# Mutations at the interface between an antibody Fv and a CopC domain-containing protein

A loop tyrosine, offering both an aromatic ring and a hydrogen-bonding hydroxyl, marks the site on this CopC domain-containing protein where an antibody Fv is modelled. All structures and mutational effects described here are computational predictions, and no binding has been measured.

Target sequence: MKVKLGAGLVTAAFLCMSAGAAFAHSFLVDASPSAKDHVAASPKLVKLRFGGGVEAAYSTIAILGADGKTIVEGAKGAPDKPRELTLDAPDLAAGKYTVKYRVLSSDGHIVEGKYEFTVDAH

Starting Fv: VH: QVQLVQSGAEVKKPGSSVKVSCKASGYTFTNDIINWVRQAPGQGLEYLGIILPKKDFTNYNEKFKGRVTITADKSTSTAYMELSSLRSEDTAVYYCARSPFKGGIHTFIFDVWGQGTMVTVSS VL: DVVMTQSPLSLPVTLGQPASISCRSSQSFLDSDGNTRLYWFQQRPGQSPRRLIYQASNRDSGVPDRFSGSGSGTDFTLKISRVEAEDVGVYYCMQALQSPPTFGQGTKLEIK

Predicted structure:
Amino acid sequence: MKVKLGAGLVTAAFLCMSAGAAFAHSFLVDASPSAKDHVAASPKLVKLRFGGGVEAAYSTIAILGADGKTIVEGAKGAPDKPRELTLDAPDLAAGKYTVKYRVLSSDGHIVEGKYEFTVDAH
Amino acid sequence: QVQLVQSGAEVKKPGSSVKVSCKASGYTFTNDIINWVRQAPGQGLEYLGIILPKKDFTNYNEKFKGRVTITADKSTSTAYMELSSLRSEDTAVYYCARSPFKGGIHTFIFDVWGQGTMVTVSS
Amino acid sequence: DVVMTQSPLSLPVTLGQPASISCRSSQSFLDSDGNTRLYWFQQRPGQSPRRLIYQASNRDSGVPDRFSGSGSGTDFTLKISRVEAEDVGVYYCMQALQSPPTFGQGTKLEIK
């Protein structure tokens, strides 16, 4: 079994928004798993980092299966990481998954988006 | 002075819906979050969800997702909470409460409450 | 969901004596930005809740200085230095650390 590690790369949404957006601190900067990642094993959690501070109590991250149905949904803050949200993941079978987020920033901006990742077979 | 005034008590049958209103005054309605919270008789408080009217942004407690809808009418400075498929366990006082956005929401959560609306669900 | 556990659930107190209410969280309040998203509310008989304390230790405007909040991590305390008759009611702690916000089960303060 080969282990593939996802890179915390900038998402396509970050690239589009950074091209001239006055809201640079309000967009998704980094993700683990990130867009188009192939991971060898089910991730323990999804971690999203944003350009500005976020309010976990009013925000949602969801993992959707290939059928578009929600597998898990929630959001919590990371200690001393005001720009990060996490979602604990269940054991995910091999397949494609979508991370969907609707996030309220601490300064009142709405940050929304989605991306896919794959849990590899083996 | 900031005020939230709610609609009157309602008696409903199981399987029906209720829509509670919350009229705001004394501040700029669209700029701040309205939360909805309920309290069953003799019980504690339970969060239902929010709306930020300026953005039409809602977030719901997953326990109620699919049954609760929170809306706002900016022209009347009024928020609404609708709960469908009512059951006897939904009997409660329903409150709206403001979370101002000025200075960061974490500082001002639930700073002003409405007077409450009793909803009784009986067969 | 984060579970907030209060103790005691019933608190009979003699007028003029101190009272102390404990609130314990199932998760640590090492919050993302150093702001402790822990709040205290008072609900007098027949009334809506009123916020007393925000961010664990800050009194709201108009709250008497006999009320104080303290704590960190998972353990928080609301203290009343000298209980007055108007303090009768139910006291709730609440977390806004993560979705959904959740309340403790309440502590009923009574004059004995």

Binder residues carry the prefix H: (heavy chain) or L: (light chain), and target residues have none. Numbering is sequential along each chain.

In the starting model, Y58 lies against H:I33, H:Y47 and H:I50 and hydrogen-bonds to H:N35 and H:S99. H:F57 covers R102, L104 and I110, while L:R37 and H:K65 form salt bridges with E55 and E73, respectively. Each round mutates the best design so far, called the incumbent, and is judged against it.

## Round 1: L:L30→F and L:S32→E

If L:L30→F and L:S32→E are made, binding is likely to be poorer. In CDR-L1, the phenylalanine spreads over A78, P79 and D80, where leucine meets P79 alone. The glutamate gives up serine's contact with P82 and only grazes D80. Bringing acidic groups together may be unfavorable, but the mutations are not tested separately, and neither is kept.

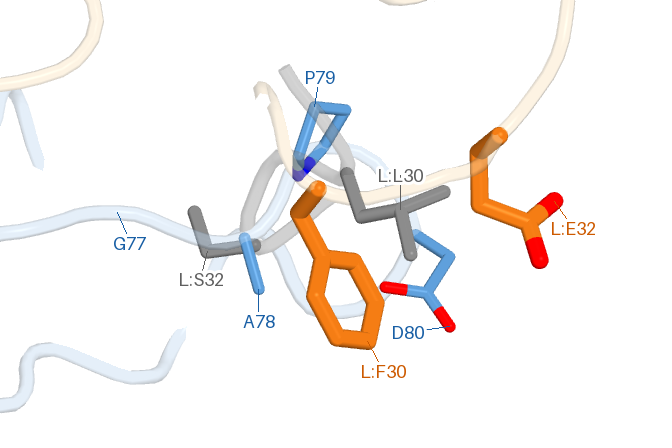
L:L30→F and L:S32→E beside G77, A78, P79 and D80, with the old binder laid onto the new pose, old side chains gray, new ones orange and target residues blue. The close-ups each come from a single predicted structure, whose polar contacts are dashed; the text counts only contacts that most of the models share.

## Round 2: L:R37→S and L:S99→I

Carrying L:R37→S and L:S99→I, the Fv is predicted to bind far worse than the incumbent. L:R37 in CDR-L1 ordinarily pairs with E55, and L:S99 in CDR-L3 rests against A57 with a backbone hydrogen bond to A75. The variant cannot be placed reliably on the target. Loss of the salt bridge, crowding by the branched isoleucine, or both could be responsible.

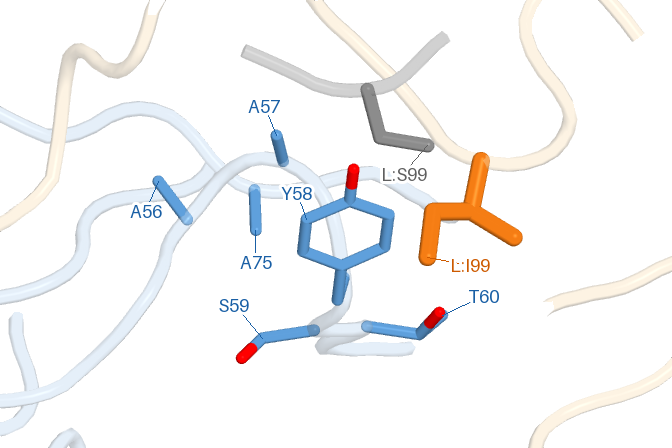
L:S99→I with target residues A56 to T60 and A75.

## Round 3: H:I105→K

What H:I105→K produces is weaker predicted binding. The CDR-H3 isoleucine lies against E55 and Y58, whereas lysine finds no lasting partner, despite having a charge complementary to E55. The hydrogen bond from H:S99 to Y58 also disappears, and a new backbone bond between L:L30 and D80 apparently does not compensate.

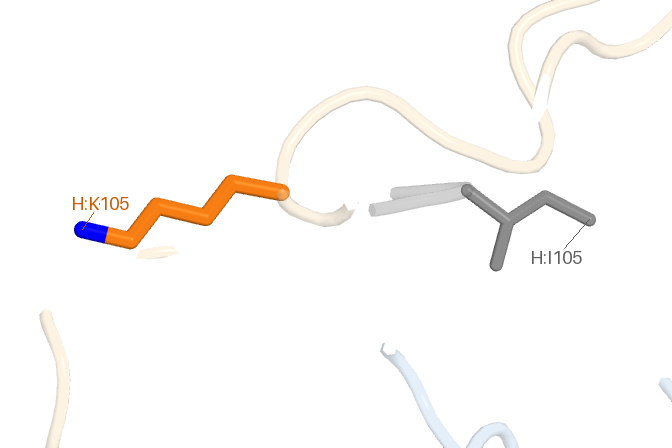
H:I105→K, with the old binder laid onto the new pose and no target residue near enough to draw.

## Round 4: H:I109→Y

The effect of H:I109→Y is to raise predicted affinity. Isoleucine at this CDR-H3 position hardly reaches Y58. Tyrosine fits against E55, A57 and Y58 and hydrogen-bonds to E55, suggesting that a longer, polar-tipped ring suits this partly acidic surface. New packing also joins H:S99 to Y58, H:T107 to E55 and L:L97 to P79, although H:I105 releases E55 and Y58. This variant becomes the incumbent.

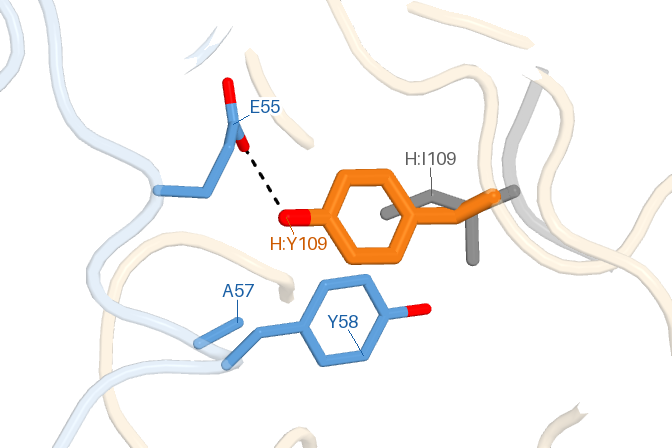
H:I109→Y with E55, A57 and Y58.

## Round 5: H:I50→L and H:G104→K

If H:I50→L and H:G104→K are introduced, poorer binding is expected. Leucine in CDR-H2 preserves contact with Y58, but H:Y47 and H:N59 lose their packing against that residue, and H:F101 loses S106. In CDR-H3, lysine merely exchanges glycine's faint contact with D107 for one with S106. Altered branching may disturb the fit around Y58, though this round cannot apportion the loss.

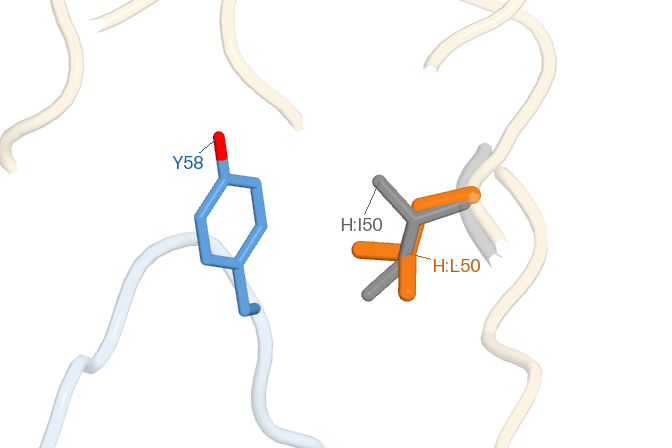
H:I50→L beside Y58.

## Round 6: H:Y109→D

With H:Y109→D, the Fv is modelled as binding far worse than the incumbent, and its position on the target becomes uncertain. Aspartate removes the ring that meets E55, A57 and Y58. It also replaces a hydrogen-bond donor to E55 with a negative charge, which would plausibly repel that glutamate.

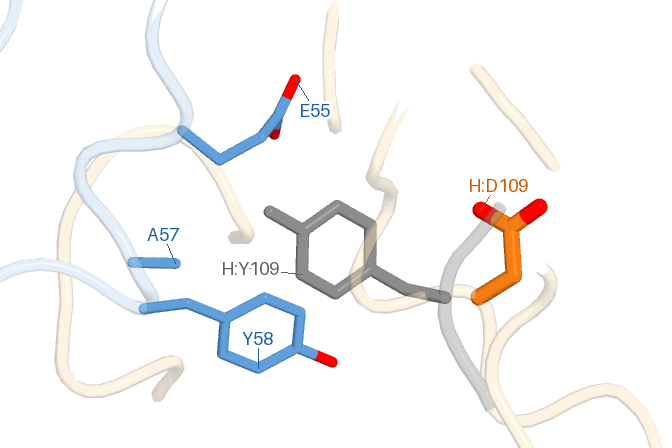
H:Y109→D near E55, A57 and Y58, with the variant laid onto the earlier design's pose.

## Round 7: H:N59→E and L:P101→V

Together, H:N59→E and L:P101→V produce much weaker predicted binding. In the incumbent, H:N59 in CDR-H2 hydrogen-bonds to T60 and the Y58 backbone, while L:P101 in CDR-L3 sits against A57. No dependable complex emerges for the variant. Glutamate lacks the amide's donor group and valine lacks proline's backbone constraint, so either could unsettle the hold on this loop.

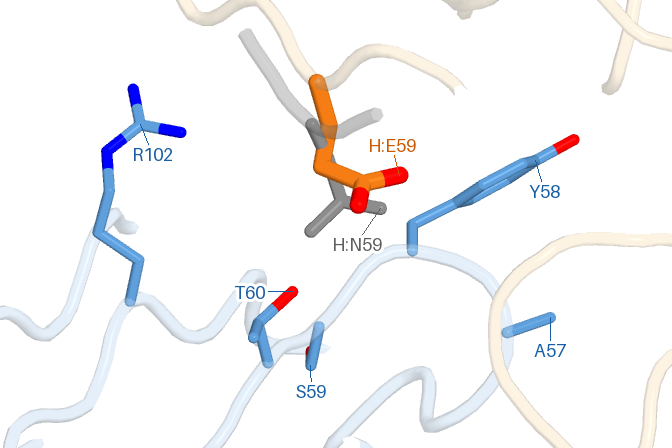
H:N59→E with A57, Y58, S59, T60 and R102.

## Round 8: H:I50→W and H:T58→A

The combination of H:I50→W and H:T58→A sharply lowers predicted affinity and leaves the binding geometry unresolved. Both positions lie in CDR-H2. H:T58 bonds to R102 through its backbone, which alanine could in principle still do. An oversized tryptophan where isoleucine meets Y58 is therefore the more plausible cause, but it is not isolated.

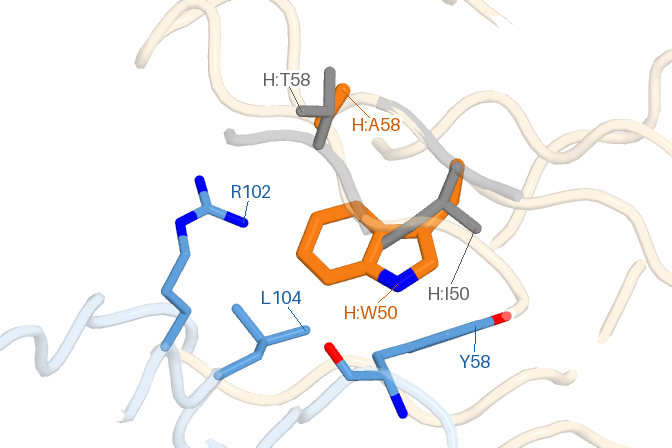
H:I50→W and H:T58→A near Y58, R102 and L104, with the variant laid onto the earlier design's pose.

## Round 9: H:F57→E and L:S32→I

If H:F57→E and L:S32→I are made, binding is likely to be far poorer. The CDR-H2 phenylalanine spans the strand residues R102, L104 and I110, whereas L:S32 only brushes P79 and D80. The variant has no trustworthy placement. Glutamate might pair with R102, but it would be a poor cover for the hydrophobic L104 and I110. A contribution from the light-chain mutation remains possible.

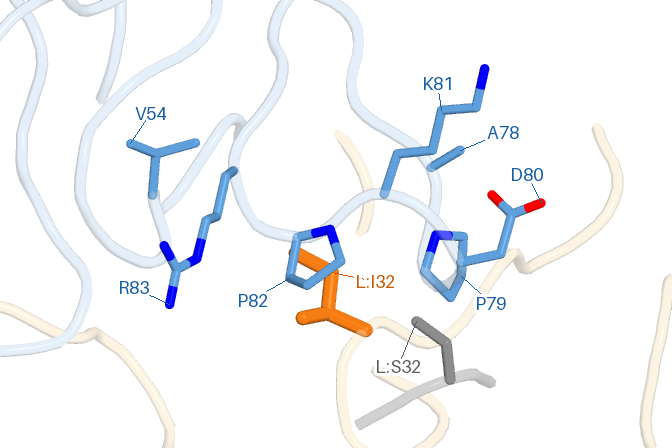
L:S32→I near V54 and A78 to R83, with the variant laid onto the earlier design's pose.

## Round 10: H:Y109→R and L:S28→F

Carrying H:Y109→R and L:S28→F, the Fv is expected to bind far worse than the incumbent. Arginine keeps none of tyrosine's contacts and forms no stable pair with E55. The CDR-L1 phenylalanine loses serine's marginal contact with P79. H:S99 also disengages from Y58, even as H:F57 and H:F108 gain contact with it. The mutations are confounded, but positive charge appears to be no substitute for tyrosine's shape and hydroxyl.

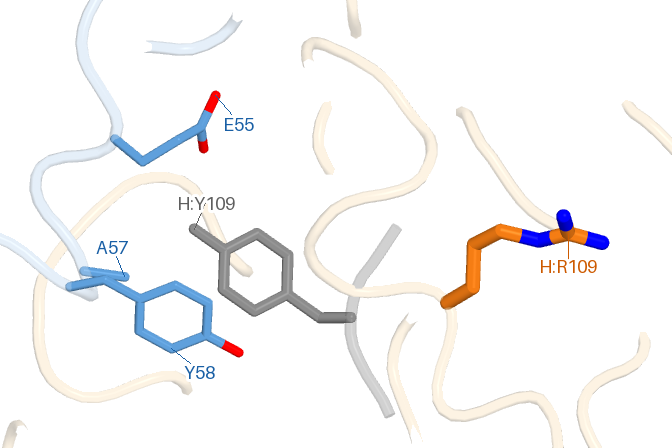
H:Y109→R with E55, A57 and Y58.

## Round 11: L:R37→N and L:A96→G

What L:R37→N and L:A96→G produce is much weaker computed binding. The short, neutral asparagine forfeits the E55 salt bridge, and packing is lost between H:S99 and Y58 and between H:T107 and E55. Glycine, like alanine, only skims A57, so any effect it has may come through greater CDR-L3 flexibility.

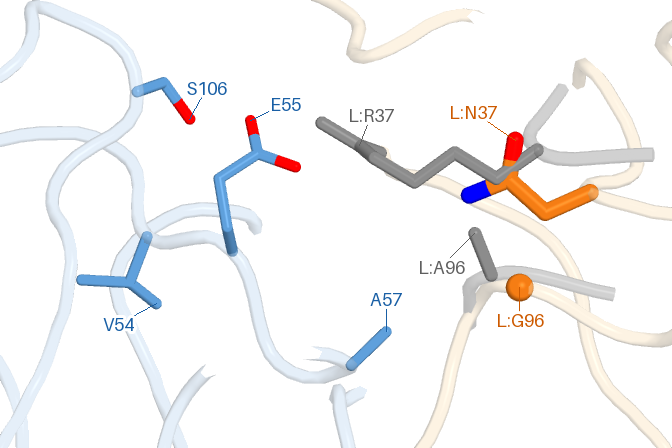
L:R37→N and L:A96→G with V54, E55, A57 and S106.

## Round 12: H:N59→R

The effect of H:N59→R is to lower predicted affinity. Arginine lies against T60 and gains a salt bridge with E73, but it gives up asparagine's hydrogen bonds and packing with Y58. It also brings positive charge close to R102. The new ion pair seems insufficient to offset these costs.

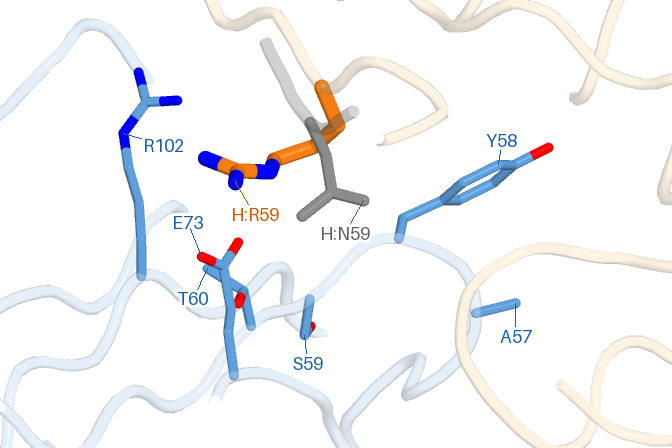
H:N59→R with A57 to T60, E73 and R102.

## Round 13: L:R37→N

If L:R37→N is made alone, binding is likely to be poorer. E55 again loses its salt bridge and its contact with H:T107, which supports a role for a long, positive side chain here. The penalty is smaller than in round 11, implying that L:A96→G adds to the loss in that pair.

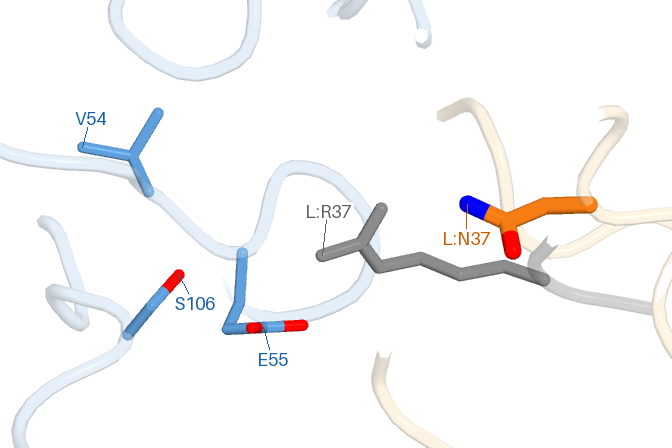
L:R37→N with V54, E55 and S106.

## Round 14: H:H106→L

Carrying H:H106→L, the Fv is predicted to bind better than the incumbent. This CDR-H3 histidine hydrogen-bonds to E55 in the starting model, but in the incumbent it only grazes E55 and S106. Leucine settles against E55 and Y58 and forms a backbone-to-backbone hydrogen bond with S106, suggesting that it seats the loop more closely.

Elsewhere, H:I105 gains S106 and D107, and H:E62 meets E73, while H:F101 relinquishes L104 and S106 and H:T107 leaves E55. The mutation is carried forward.

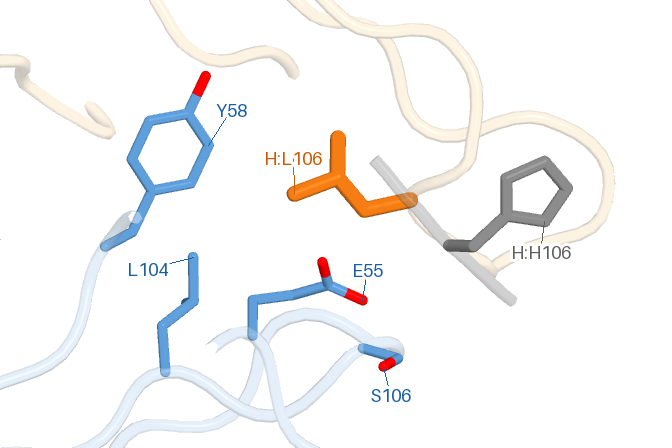
H:H106→L with E55, Y58, L104 and S106.

## Round 15: H:L52→F and L:D33→G

Together, H:L52→F and L:D33→G produce tighter predicted binding. In CDR-H2, phenylalanine rests on L104 and G108, which leucine scarcely reaches, and the absence of a side chain at G108 may give the ring room. In CDR-L1, glycine removes a faint contact with P82 and a negative charge. The added packing is an attractive explanation, although neither mutation is isolated. Both enter the incumbent.

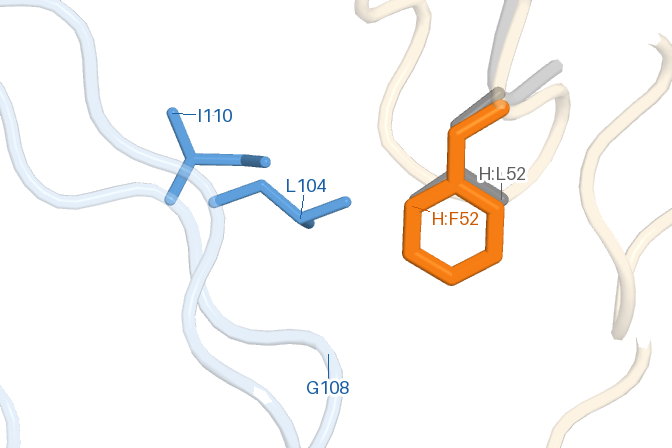
H:L52→F with L104, G108 and I110.

## Round 16: H:G104→K

On its own, H:G104→K leaves predicted affinity about the same and is not adopted. Lysine, like glycine, stays at the fringe of S106 and D107, and H:F101 regains S106 without evident benefit. This tolerance points to H:I50→L as the liability in round 5, with the caveat that the background has since changed.

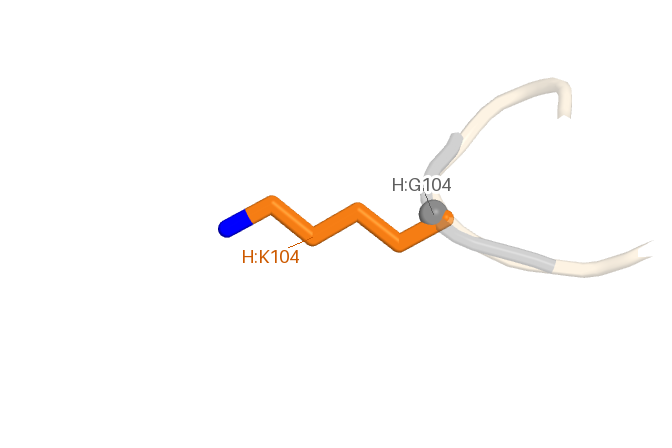
H:G104→K, with no target residue near enough to draw.

## The design with H:L52→F, H:H106→L, H:I109→Y and L:D33→G

The best design overall combines the mutations of rounds 4, 14 and 15. It is predicted to bind far better than the starting Fv, and its interface is modelled with confidence.

Final Fv: VH: QVQLVQSGAEVKKPGSSVKVSCKASGYTFTNDIINWVRQAPGQGLEYLGIIFPKKDFTNYNEKFKGRVTITADKSTSTAYMELSSLRSEDTAVYYCARSPFKGGILTFYFDVWGQGTMVTVSS VL: DVVMTQSPLSLPVTLGQPASISCRSSQSFLDSGGNTRLYWFQQRPGQSPRRLIYQASNRDSGVPDRFSGSGSGTDFTLKISRVEAEDVGVYYCMQALQSPPTFGQGTKLEIK

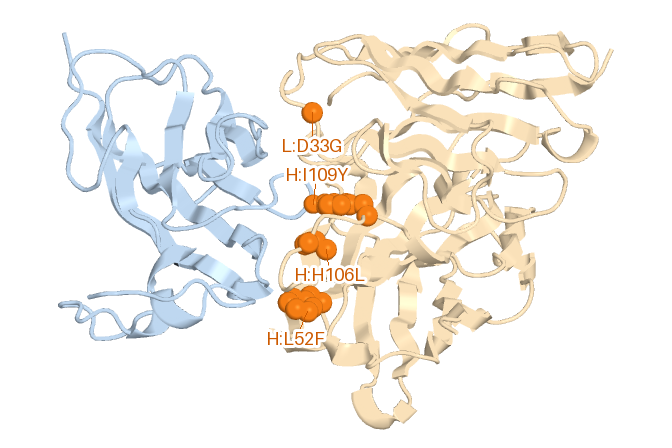
The final complex, with the target pale blue, the binder pale orange and side chains that differ from the start shown as orange spheres.

The predictions favor a binder that closely surrounds Y58 while satisfying E55. H:I33, H:Y47 and H:I50 supply nonpolar surface around Y58, and the small, neutral H:N35, H:N59 and H:S99 supply hydrogen bonds. Tyrosine at H:109 and leucine at H:106 each engage both E55 and Y58, and arginine at L:37 provides the countercharge to E55. On the strand surface formed by R102, L104, G108 and I110, the models favor aromatic rings at H:52 and H:57, though both preferences rest on paired mutations.

The changes to avoid, on the same predictions, are charged replacements at H:59, H:105 and H:109, removal of the arginine at L:37 and, at least alongside that removal, glycine at L:96. More tentatively, H:50 should keep isoleucine's size and branching, and L:S99 and L:P101 should be retained beside A57. At this site, a new charge appears to be worth less than the packing and hydrogen bonds it displaces.